# A nanobody against ribosomal protein L29, swap by swap

The starting design is a 125-residue nanobody that lies across the helices of its target, 50S ribosomal protein L29 from the Microgenomates group. Every structure and effect described here is computed, not measured.

Target sequence: MLNSEKLKELKNKLKIYEEKLAKEMIGYGGVRHESAASEIKHDKVMVLRAMVFGLKEEIQKLEKNNS

Starting design: QLQLQESGPGLVKPSETLSLTCTVSGGSISNDNYNWGWIRQPPGKGLEWIGHIDYLGTTVYNPSLENRVTISVDTSKNQFSLKLSSVTAADTAVYYCARIRWDLLPGFEIDEEYRGQGTLVTVSS

Modelled complex:
């Protein structure tokens, strides 16, 4: 079990999810209820933010333990 | 061949903790291509993603539930679990465990249907 291998994997996943979030943020106004499309986009952004946050938290824990 | 099976109490009292376990057979939970997750369907409503965990212990939760949810993994038993605290009648639902490709957006992108049969959990006084 290599923490450096786990860290590399998490950083790669984070990069991919950050790119997905950036794509969905184009045209995102933060309003949930203006239309069906706006509601779907809001929900996607919230899930992507949760994915990015979770990956960043785990990376920070591993980097703190390694330092 | 891969099978997922939910287990746990079907009745939970309000304010208590809902606790479920998913047992995976026919394949290993230790796979970096997948997350292992929980989904629920309240009566008459659509599916709601609760959260997931990878075999290394990295968790991601639905923001609407995150302060009440804990998901854990036990790779030695090929199992993962859900705890949902402070339940109310709104938490009554059919709960499913599922295998989710790591690169799919939960609730928006469909993977192959690797999920359990589901278990009804009723929150009632």
């Amino acid at each position: 079990m290599l923490n450096s291998e786990k860290l590399k994997e998490l950083k790669n996943k984070l990069k991919i999810y950050e790119e997905k979030l950036a794509k969905e943020m184009i045209g995102y106004g933060g309003v949930r209820h203006e239309s069906a499309a706006s509601e779907i986009k809001h929900d996607k952004v919230m899930v992507l933010r949760a994915m990015v946050f979770g990956l960043k938290e785990e990376i920070q824990k591993l980097e703190k333990n390694n330092s | 061949q891969l099978q997922l099976q939910e287990s746990g109490p079907g009745l939970v009292k309000p304010s208590e903790t809902l606790s479920l376990t998913c047992t995976v057979s026919g394949g290993s939970i230790s796979n970096d291509n997948y997350n292992w997750g929980w989904i629920r369907q309240p009566p008459g409503k659509g599916l709601e993603w609760i959260g997931h965990i990878d075999y290394l212990g990295t968790t991601v939760y639905n923001p609407s539930l995150e302060n009440r949810v804990t998901i854990s993994v036990d790779t030695s038993k090929n199992q993962f679990s859900l705890k949902l605290s402070s339940v109310t009648a709104a938490d009554t639902a059919v709960y499913y465990c599922a295998r989710i490709r790591w690169d799919l957006l939960p609730g928006f992108e469909i993977d192959e249907e690797y999920r359990g049969q589901g278990t009804l959990v009723t929150v009632s006084s």

Numbering is sequential along each chain, with no antibody scheme. The binder's CDR1 sits by target E9 and K13, while CDR2 reaches target M1, K6, A50, M51 and E58. CDR3 spans two target stretches, K13 to K20 and D43 to L48. Each design is made from, and compared with, the best one so far, called the template.

## Around the three loops

Suppose someone swaps D to Y at position 54, which grazes target K13, and V to W at position 60, which rests on target A50 and M51. Would that be an upgrade for binding?

No, it is a predicted downgrade, and the binder cannot be placed reliably. Two large rings may crowd the interface, though neither can be blamed alone.

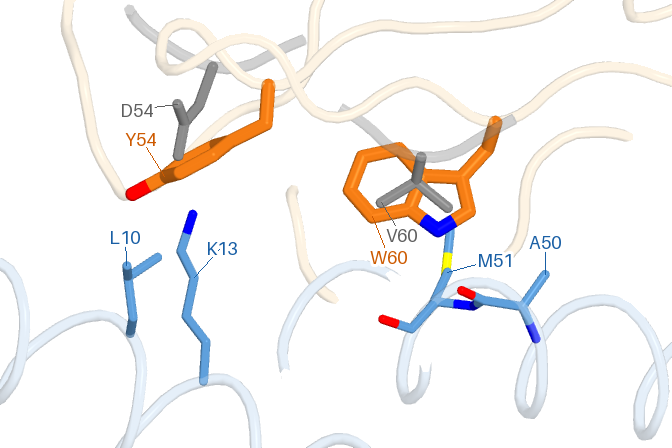
D to Y at position 54 and V to W at position 60 near target L10, K13, A50 and M51, with old side chains gray, new ones orange and target residues blue. Here and below, any dashes link polar atoms that lie close in one sampled model; some don't hold up in repeat predictions, and the text doesn't count them.

Binder D32 makes a backbone hydrogen bond to target K13 and sits near the like charge of E9. Where does D to I at position 32 stand relative to the template?

It is predicted to fall behind. Removing a likely repulsion does not help in this template, and there is no dependable pose to show why.

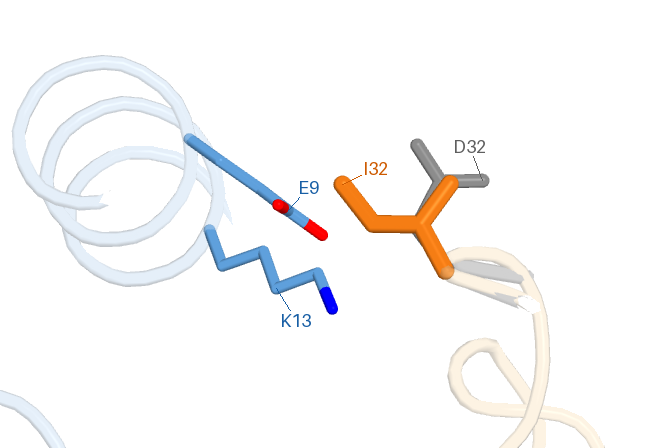
D to I at position 32, laid onto the template's pose by target E9 and K13.

Binder T59 brushes target G54, and binder F108 lies against target D43 and K44. Gain, loss or no change from T to L at position 59 with F to G at position 108?

A predicted loss, with the pose left uncertain. Deleting the ring plausibly costs packing, but either swap could be responsible.

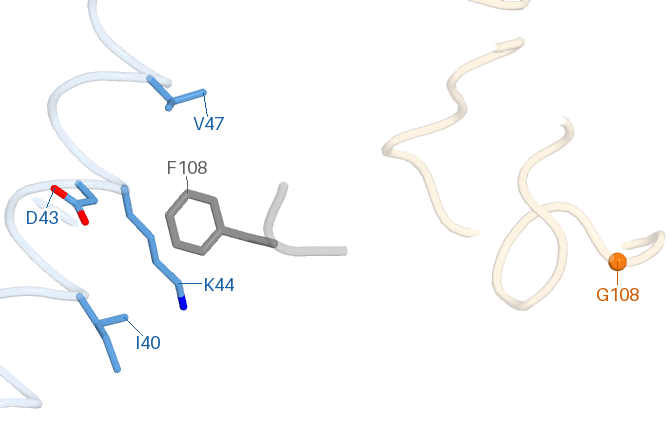
F to G at position 108, overlaid on the template's pose near target I40, D43, K44 and V47.

Does F to P at position 108, replacing that same ring on target D43 and K44, make the nanobody bind more tightly?

No, modelled binding is weaker, and no clear pose emerges. Like glycine, proline probably cannot cover the surface that phenylalanine does, and it also restricts the backbone.

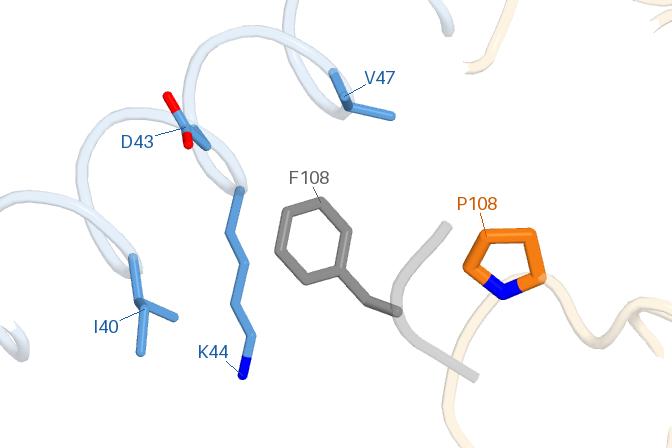
F to P at position 108, overlaid on the template's pose near target D43 and K44.

Binder P106 sits on target V47. Is P to M at position 106 worth pursuing?

No, it is expected to bind worse, and its placement is unresolved. Methionine is hydrophobic too, so the missing ingredient may be proline's rigid shape.

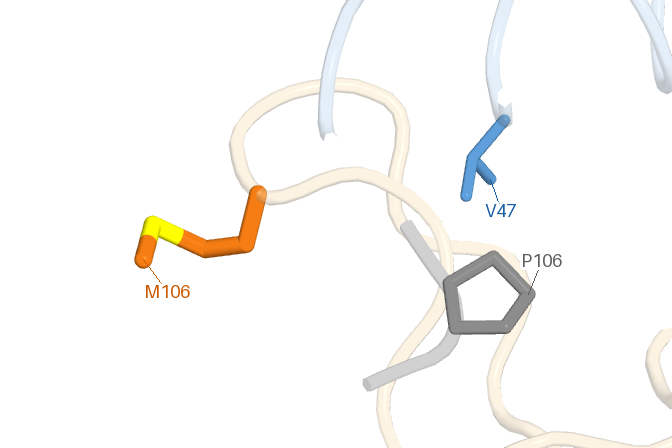
P to M at position 106, laid onto the template's pose beside target V47.

## CDR2 and the target's C-terminal helix

The template is still the starting design, whose D54 only grazes target K13. Is D to M at position 54 affinity-enhancing, affinity-reducing or neutral?

It is predicted to be strongly enhancing, and this design becomes the template. Binder M54 nestles against target G54, L55 and E58. Binder Y55 and L56 gain backbone hydrogen bonds to target E58, and Y55 meets target K6 as L56 leaves M1 and K6. A flexible nonpolar chain probably fits the space beside the helix's glycine and helps reseat the loop.

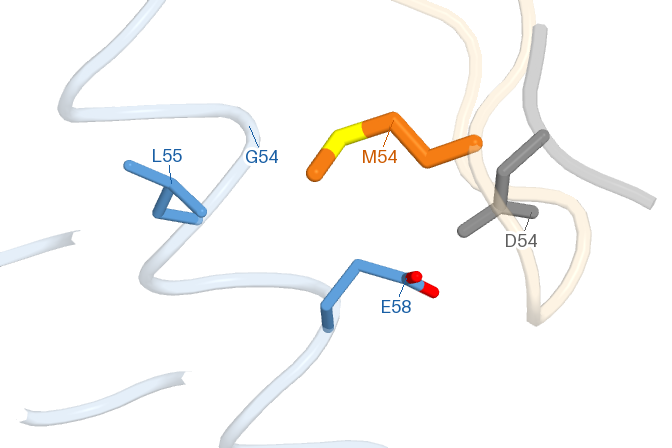
D to M at position 54 by target G54, L55 and E58, with the old binder laid onto the new pose.

Suppose the residue on target G54, L55 and E58 changes again, M to K at position 54. Would that be an upgrade?

No, it is a large predicted downgrade, with no trustworthy pose. Lysine is also long and flexible, but burying its charge probably costs more than nearby target E58 can repay.

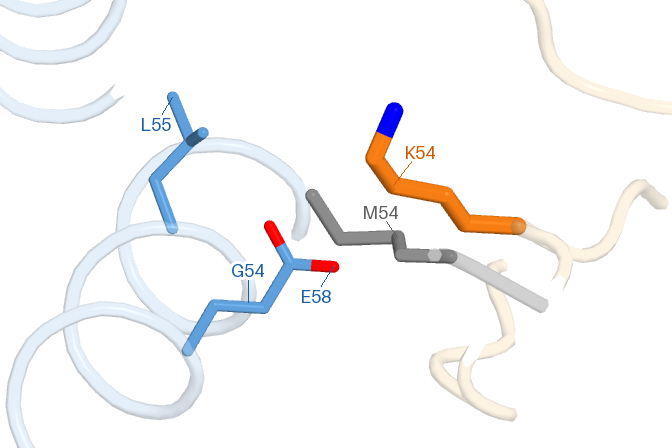
M to K at position 54, with target G54, L55 and E58.

Binder Y55 touches target K6, binder L56 touches target E58, K61 and L62, and both make backbone hydrogen bonds. Where does Y to F at position 55 with L to A at position 56 stand?

It is predicted to be about level, so the template stays. Both residues keep their packing partners and their bonds to target E58. Binder A56 lacks the bond to target K61, while binder T58 gains a backbone bond to E58. Backbone placement may matter more here than the atoms removed.

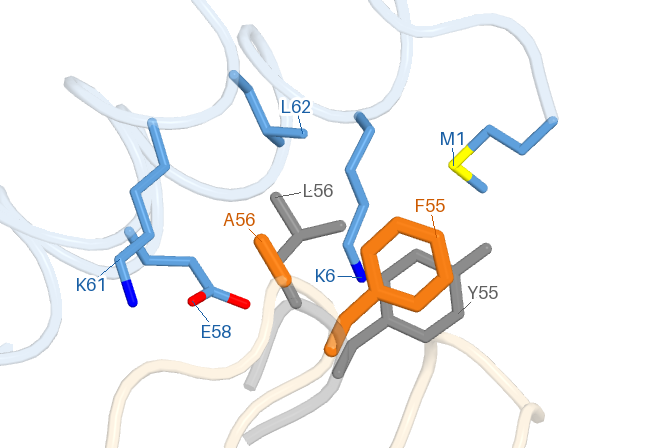
Y to F at position 55 and L to A at position 56, with target K6, E58, K61 and L62.

Binder V60 rests on target A50 and M51, and binder L104 has a backbone hydrogen bond to target Y17. Gain, loss or no change from V to Q at position 60 with L to Q at position 104?

A predicted gain, and both swaps enter the template. Q60 lies on target A50 and G54, and Q104 keeps the backbone bond. Framework W49 and N62 pick up target M46, while binder H52, Y55 and P63 release target M51, K6 and A50 respectively. Polar side chains may suit these sites, but neither swap can be credited separately.

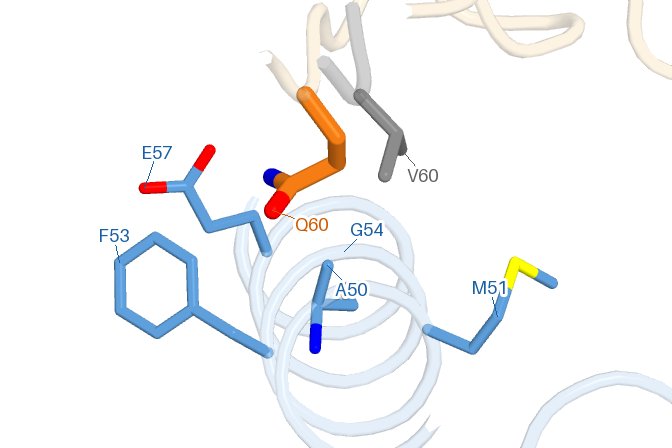
V to Q at position 60, with target A50, M51 and G54.

## CDR3 and the CDR2 turn

Binder D103 makes a backbone hydrogen bond to target K20, and binder L105 sits among target K44, V47 and L48. Does D to W at position 103 with L to R at position 105 tighten binding?

No, computed binding is far weaker, and the pose is uncertain. Arginine would put positive charge on a greasy patch beside a lysine, and tryptophan removes a negative charge near another. Either could hurt.

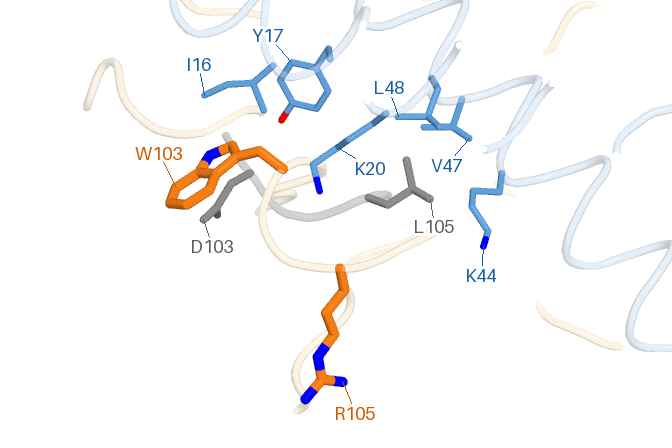
D to W at position 103 and L to R at position 105, with target K20, K44, V47 and L48.

Binder L56 lies against target E58, K61 and L62, with backbone bonds to the first two. Is L to V at position 56 worth pursuing?

No, it is predicted to bind far worse and has no reliable placement. Since alanine is tolerated in an earlier design, smaller size is an unlikely cause. Valine's branch next to the backbone may distort the turn.

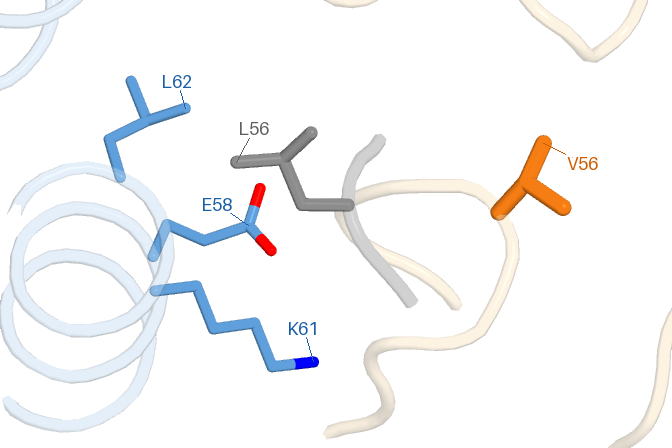
L to V at position 56, overlaid on the template's pose by target E58, K61 and L62.

How would you categorise L to H at position 56 with L to H at position 105, replacing the leucines on target E58, K61 and L62 and on target K44, V47 and L48?

Strongly affinity-reducing, by prediction, and without a settled pose. A polar ring may be a poor substitute for leucine at either site, or at both.

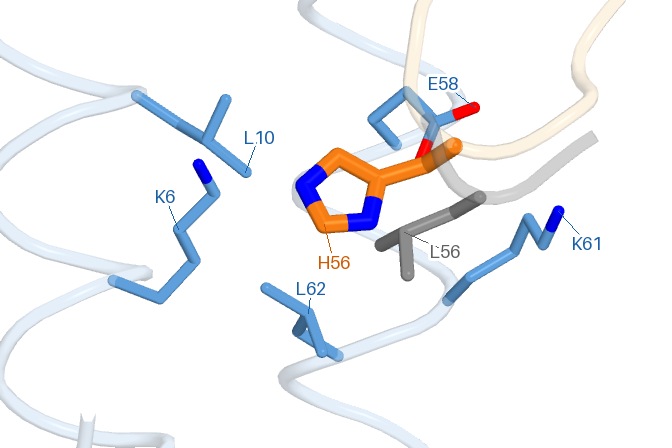
L to H at position 56, with target K6, L10, E58, K61 and L62.

Suppose the only swap is L to Y at position 56, again at the contact with target E58, K61 and L62. Is that an upgrade?

No, it is a steep modelled downgrade, and no contacts can be trusted. Together with the histidine design, it suggests that this turn accommodates rings poorly.

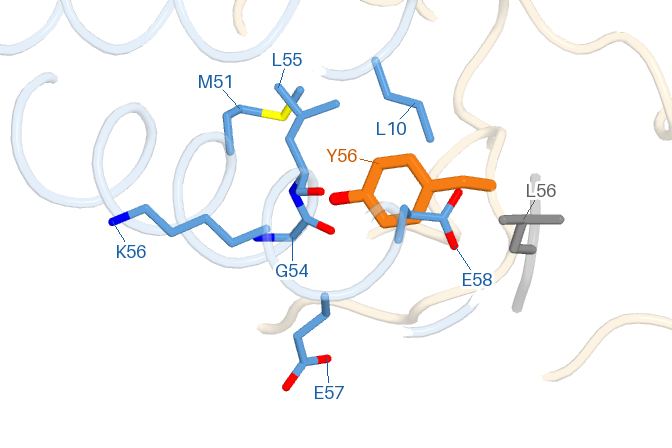
L to Y at position 56, laid onto the template's pose near target L10, G54, L55 and E58.

Binder P106 now touches both target V47 and M51. Where does P to L at position 106 stand?

Far behind the template in predicted binding, with an unresolved pose. As with methionine, hydrophobicity seems unable to replace the bend that proline gives CDR3.

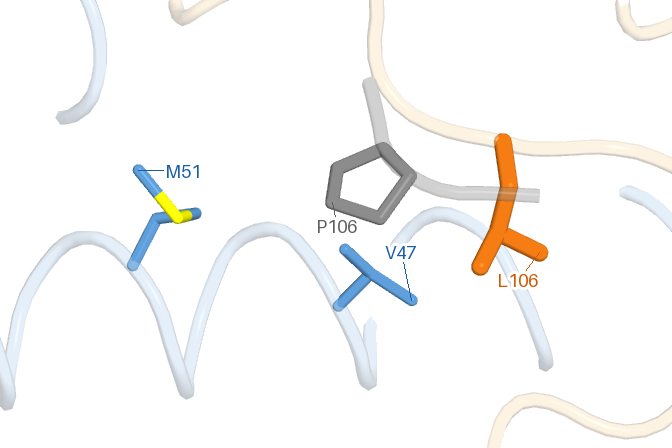
P to L at position 106, with target V47 and M51.

Binder Q104 meets target Y17 through a backbone hydrogen bond. Gain, loss or no change from Q to G at position 104?

A predicted loss. That bond survives and binder Y55 regains target K6, but binder W102 stops packing against target Y17. Binder D32 also moves away from target E9 and loses its bond to K13. Glycine may loosen the loop enough to disturb other contacts.

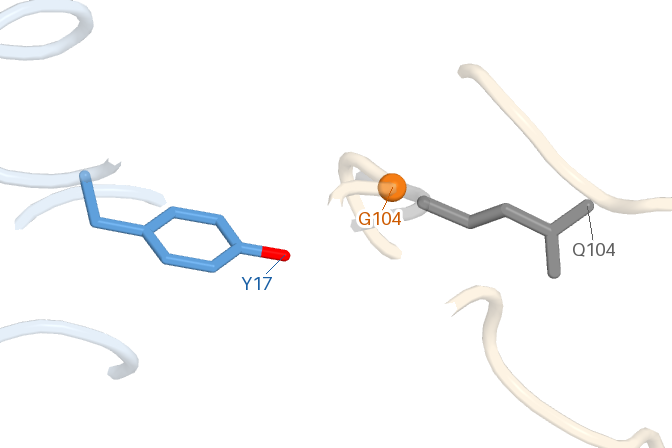
Q to G at position 104, beside target Y17.

## The target's N-terminal helix and its neighbour

Binder D32 now touches target K6 and forms a salt bridge with it, while still close to E9 and backbone-bonded to K13. Does D to I at position 32 bind more tightly than this template?

Yes, modelled binding is tighter, and the swap joins the template. I32 lies on target K6 and L10 and keeps the K13 bond. Binder N33 gains a hydrogen bond to target K13, and binder Y55 gains packing and a hydrogen bond with target K6. Nonpolar contact and relief from repulsion seem to outweigh the salt bridge. The same swap loses in the starting design, so its benefit apparently depends on the intervening swaps.

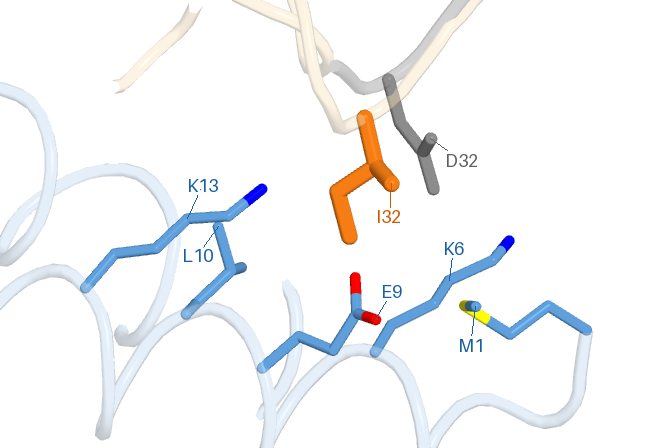
D to I at position 32, with target K6, E9, L10 and K13.

Binder W102 covers target K13, I16 and Y17, with a backbone bond to Y17. Is W to L at position 102 worth pursuing?

No, it is expected to bind worse. L102 keeps the bond but packs only against target K13 and L55, while binder L105 picks up Y17. Binder I32 and N33 lose their bonds to target K13, and binder P106 leaves target M51. The broad ring probably braces the surrounding contacts.

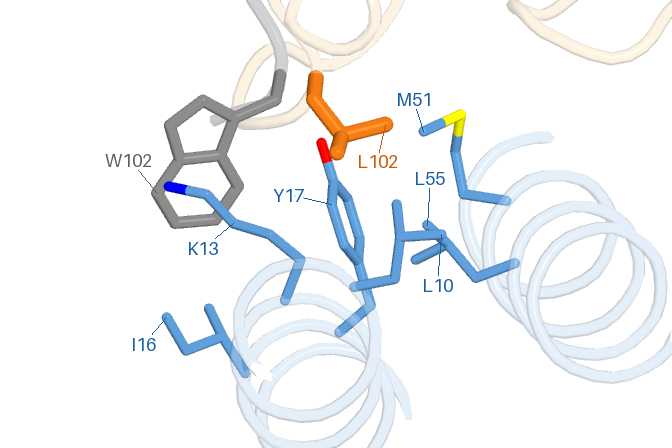
W to L at position 102, with target K13, I16, Y17 and L55.

Binder D103 has a backbone bond to target K20. Does D to S at position 103 enhance affinity, reduce it or leave it alone?

It sharply reduces predicted affinity. S103 merely brushes target Y17 and K20, the bond is gone, and binder M54 trades target L55 for M51. Aspartate's charge may help hold the lysine in bonding range.

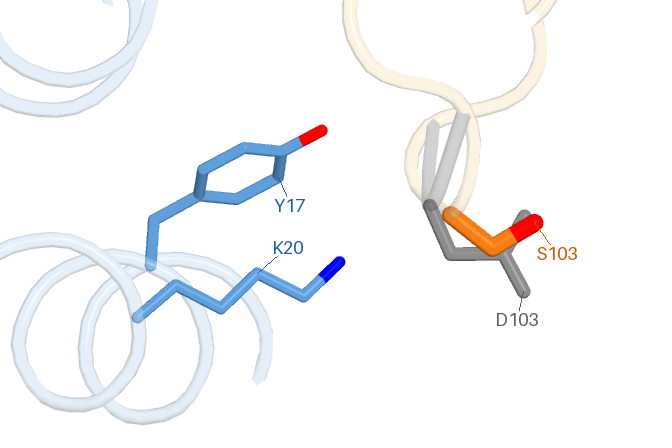
D to S at position 103, with target Y17 and K20.

Suppose someone swaps G to D at position 57, where the binder lightly touches target E58 and K61. Would that be an upgrade?

No, it is a large predicted downgrade with no dependable pose. The turn may need glycine's backbone freedom, or the new charge may repel target E58.

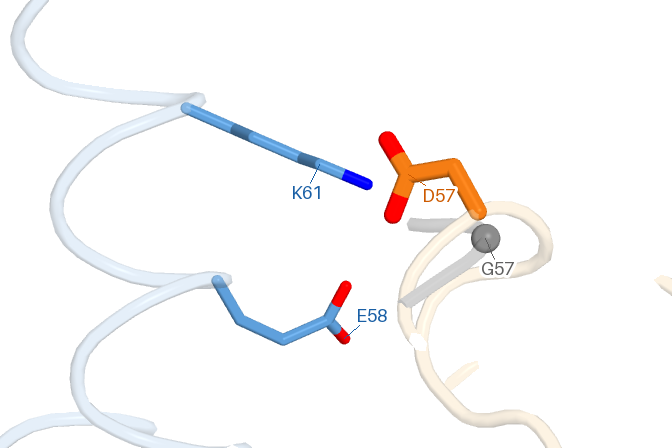
G to D at position 57, overlaid on the template's pose by target E58 and K61.

## The whole interface

The best design carries D to I at position 32, D to M at position 54, V to Q at position 60 and L to Q at position 104. It is predicted to bind far better than the start, with a confidently modelled interface.

Its sequence: QLQLQESGPGLVKPSETLSLTCTVSGGSISNINYNWGWIRQPPGKGLEWIGHIMYLGTTQYNPSLENRVTISVDTSKNQFSLKLSSVTAADTAVYYCARIRWDQLPGFEIDEEYRGQGTLVTVSS

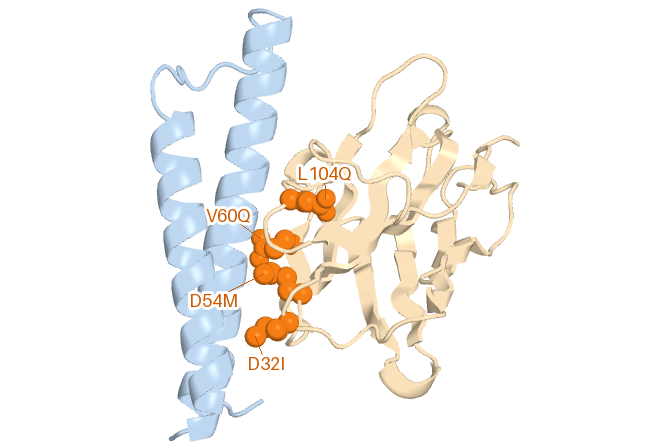
The final complex, with the target pale blue, the binder pale orange and side chains that differ from the start as orange spheres.

What does this target want from a binder?

In CDR2, the predictions favor flexible, nonpolar methionine at position 54 against target G54, L55 and E58, over either charge tried. Beside it they favor a turn that hydrogen-bonds to target E58 and K61, with leucine or possibly alanine at 56 and glycine at 57. Glutamines at binder positions 60 and 104 are favored as a pair. With these in place, so is isoleucine at 32 against target K6 and L10.

In CDR3, the predictions favor large rings at 102 and 108, aspartate at 103 by target K20, proline at 106 and probably leucine at 105. They argue against valine or rings at 56, aspartate at 57 and glycine at 104. Even a residue with only a light or backbone contact can matter, probably because it shapes the loop.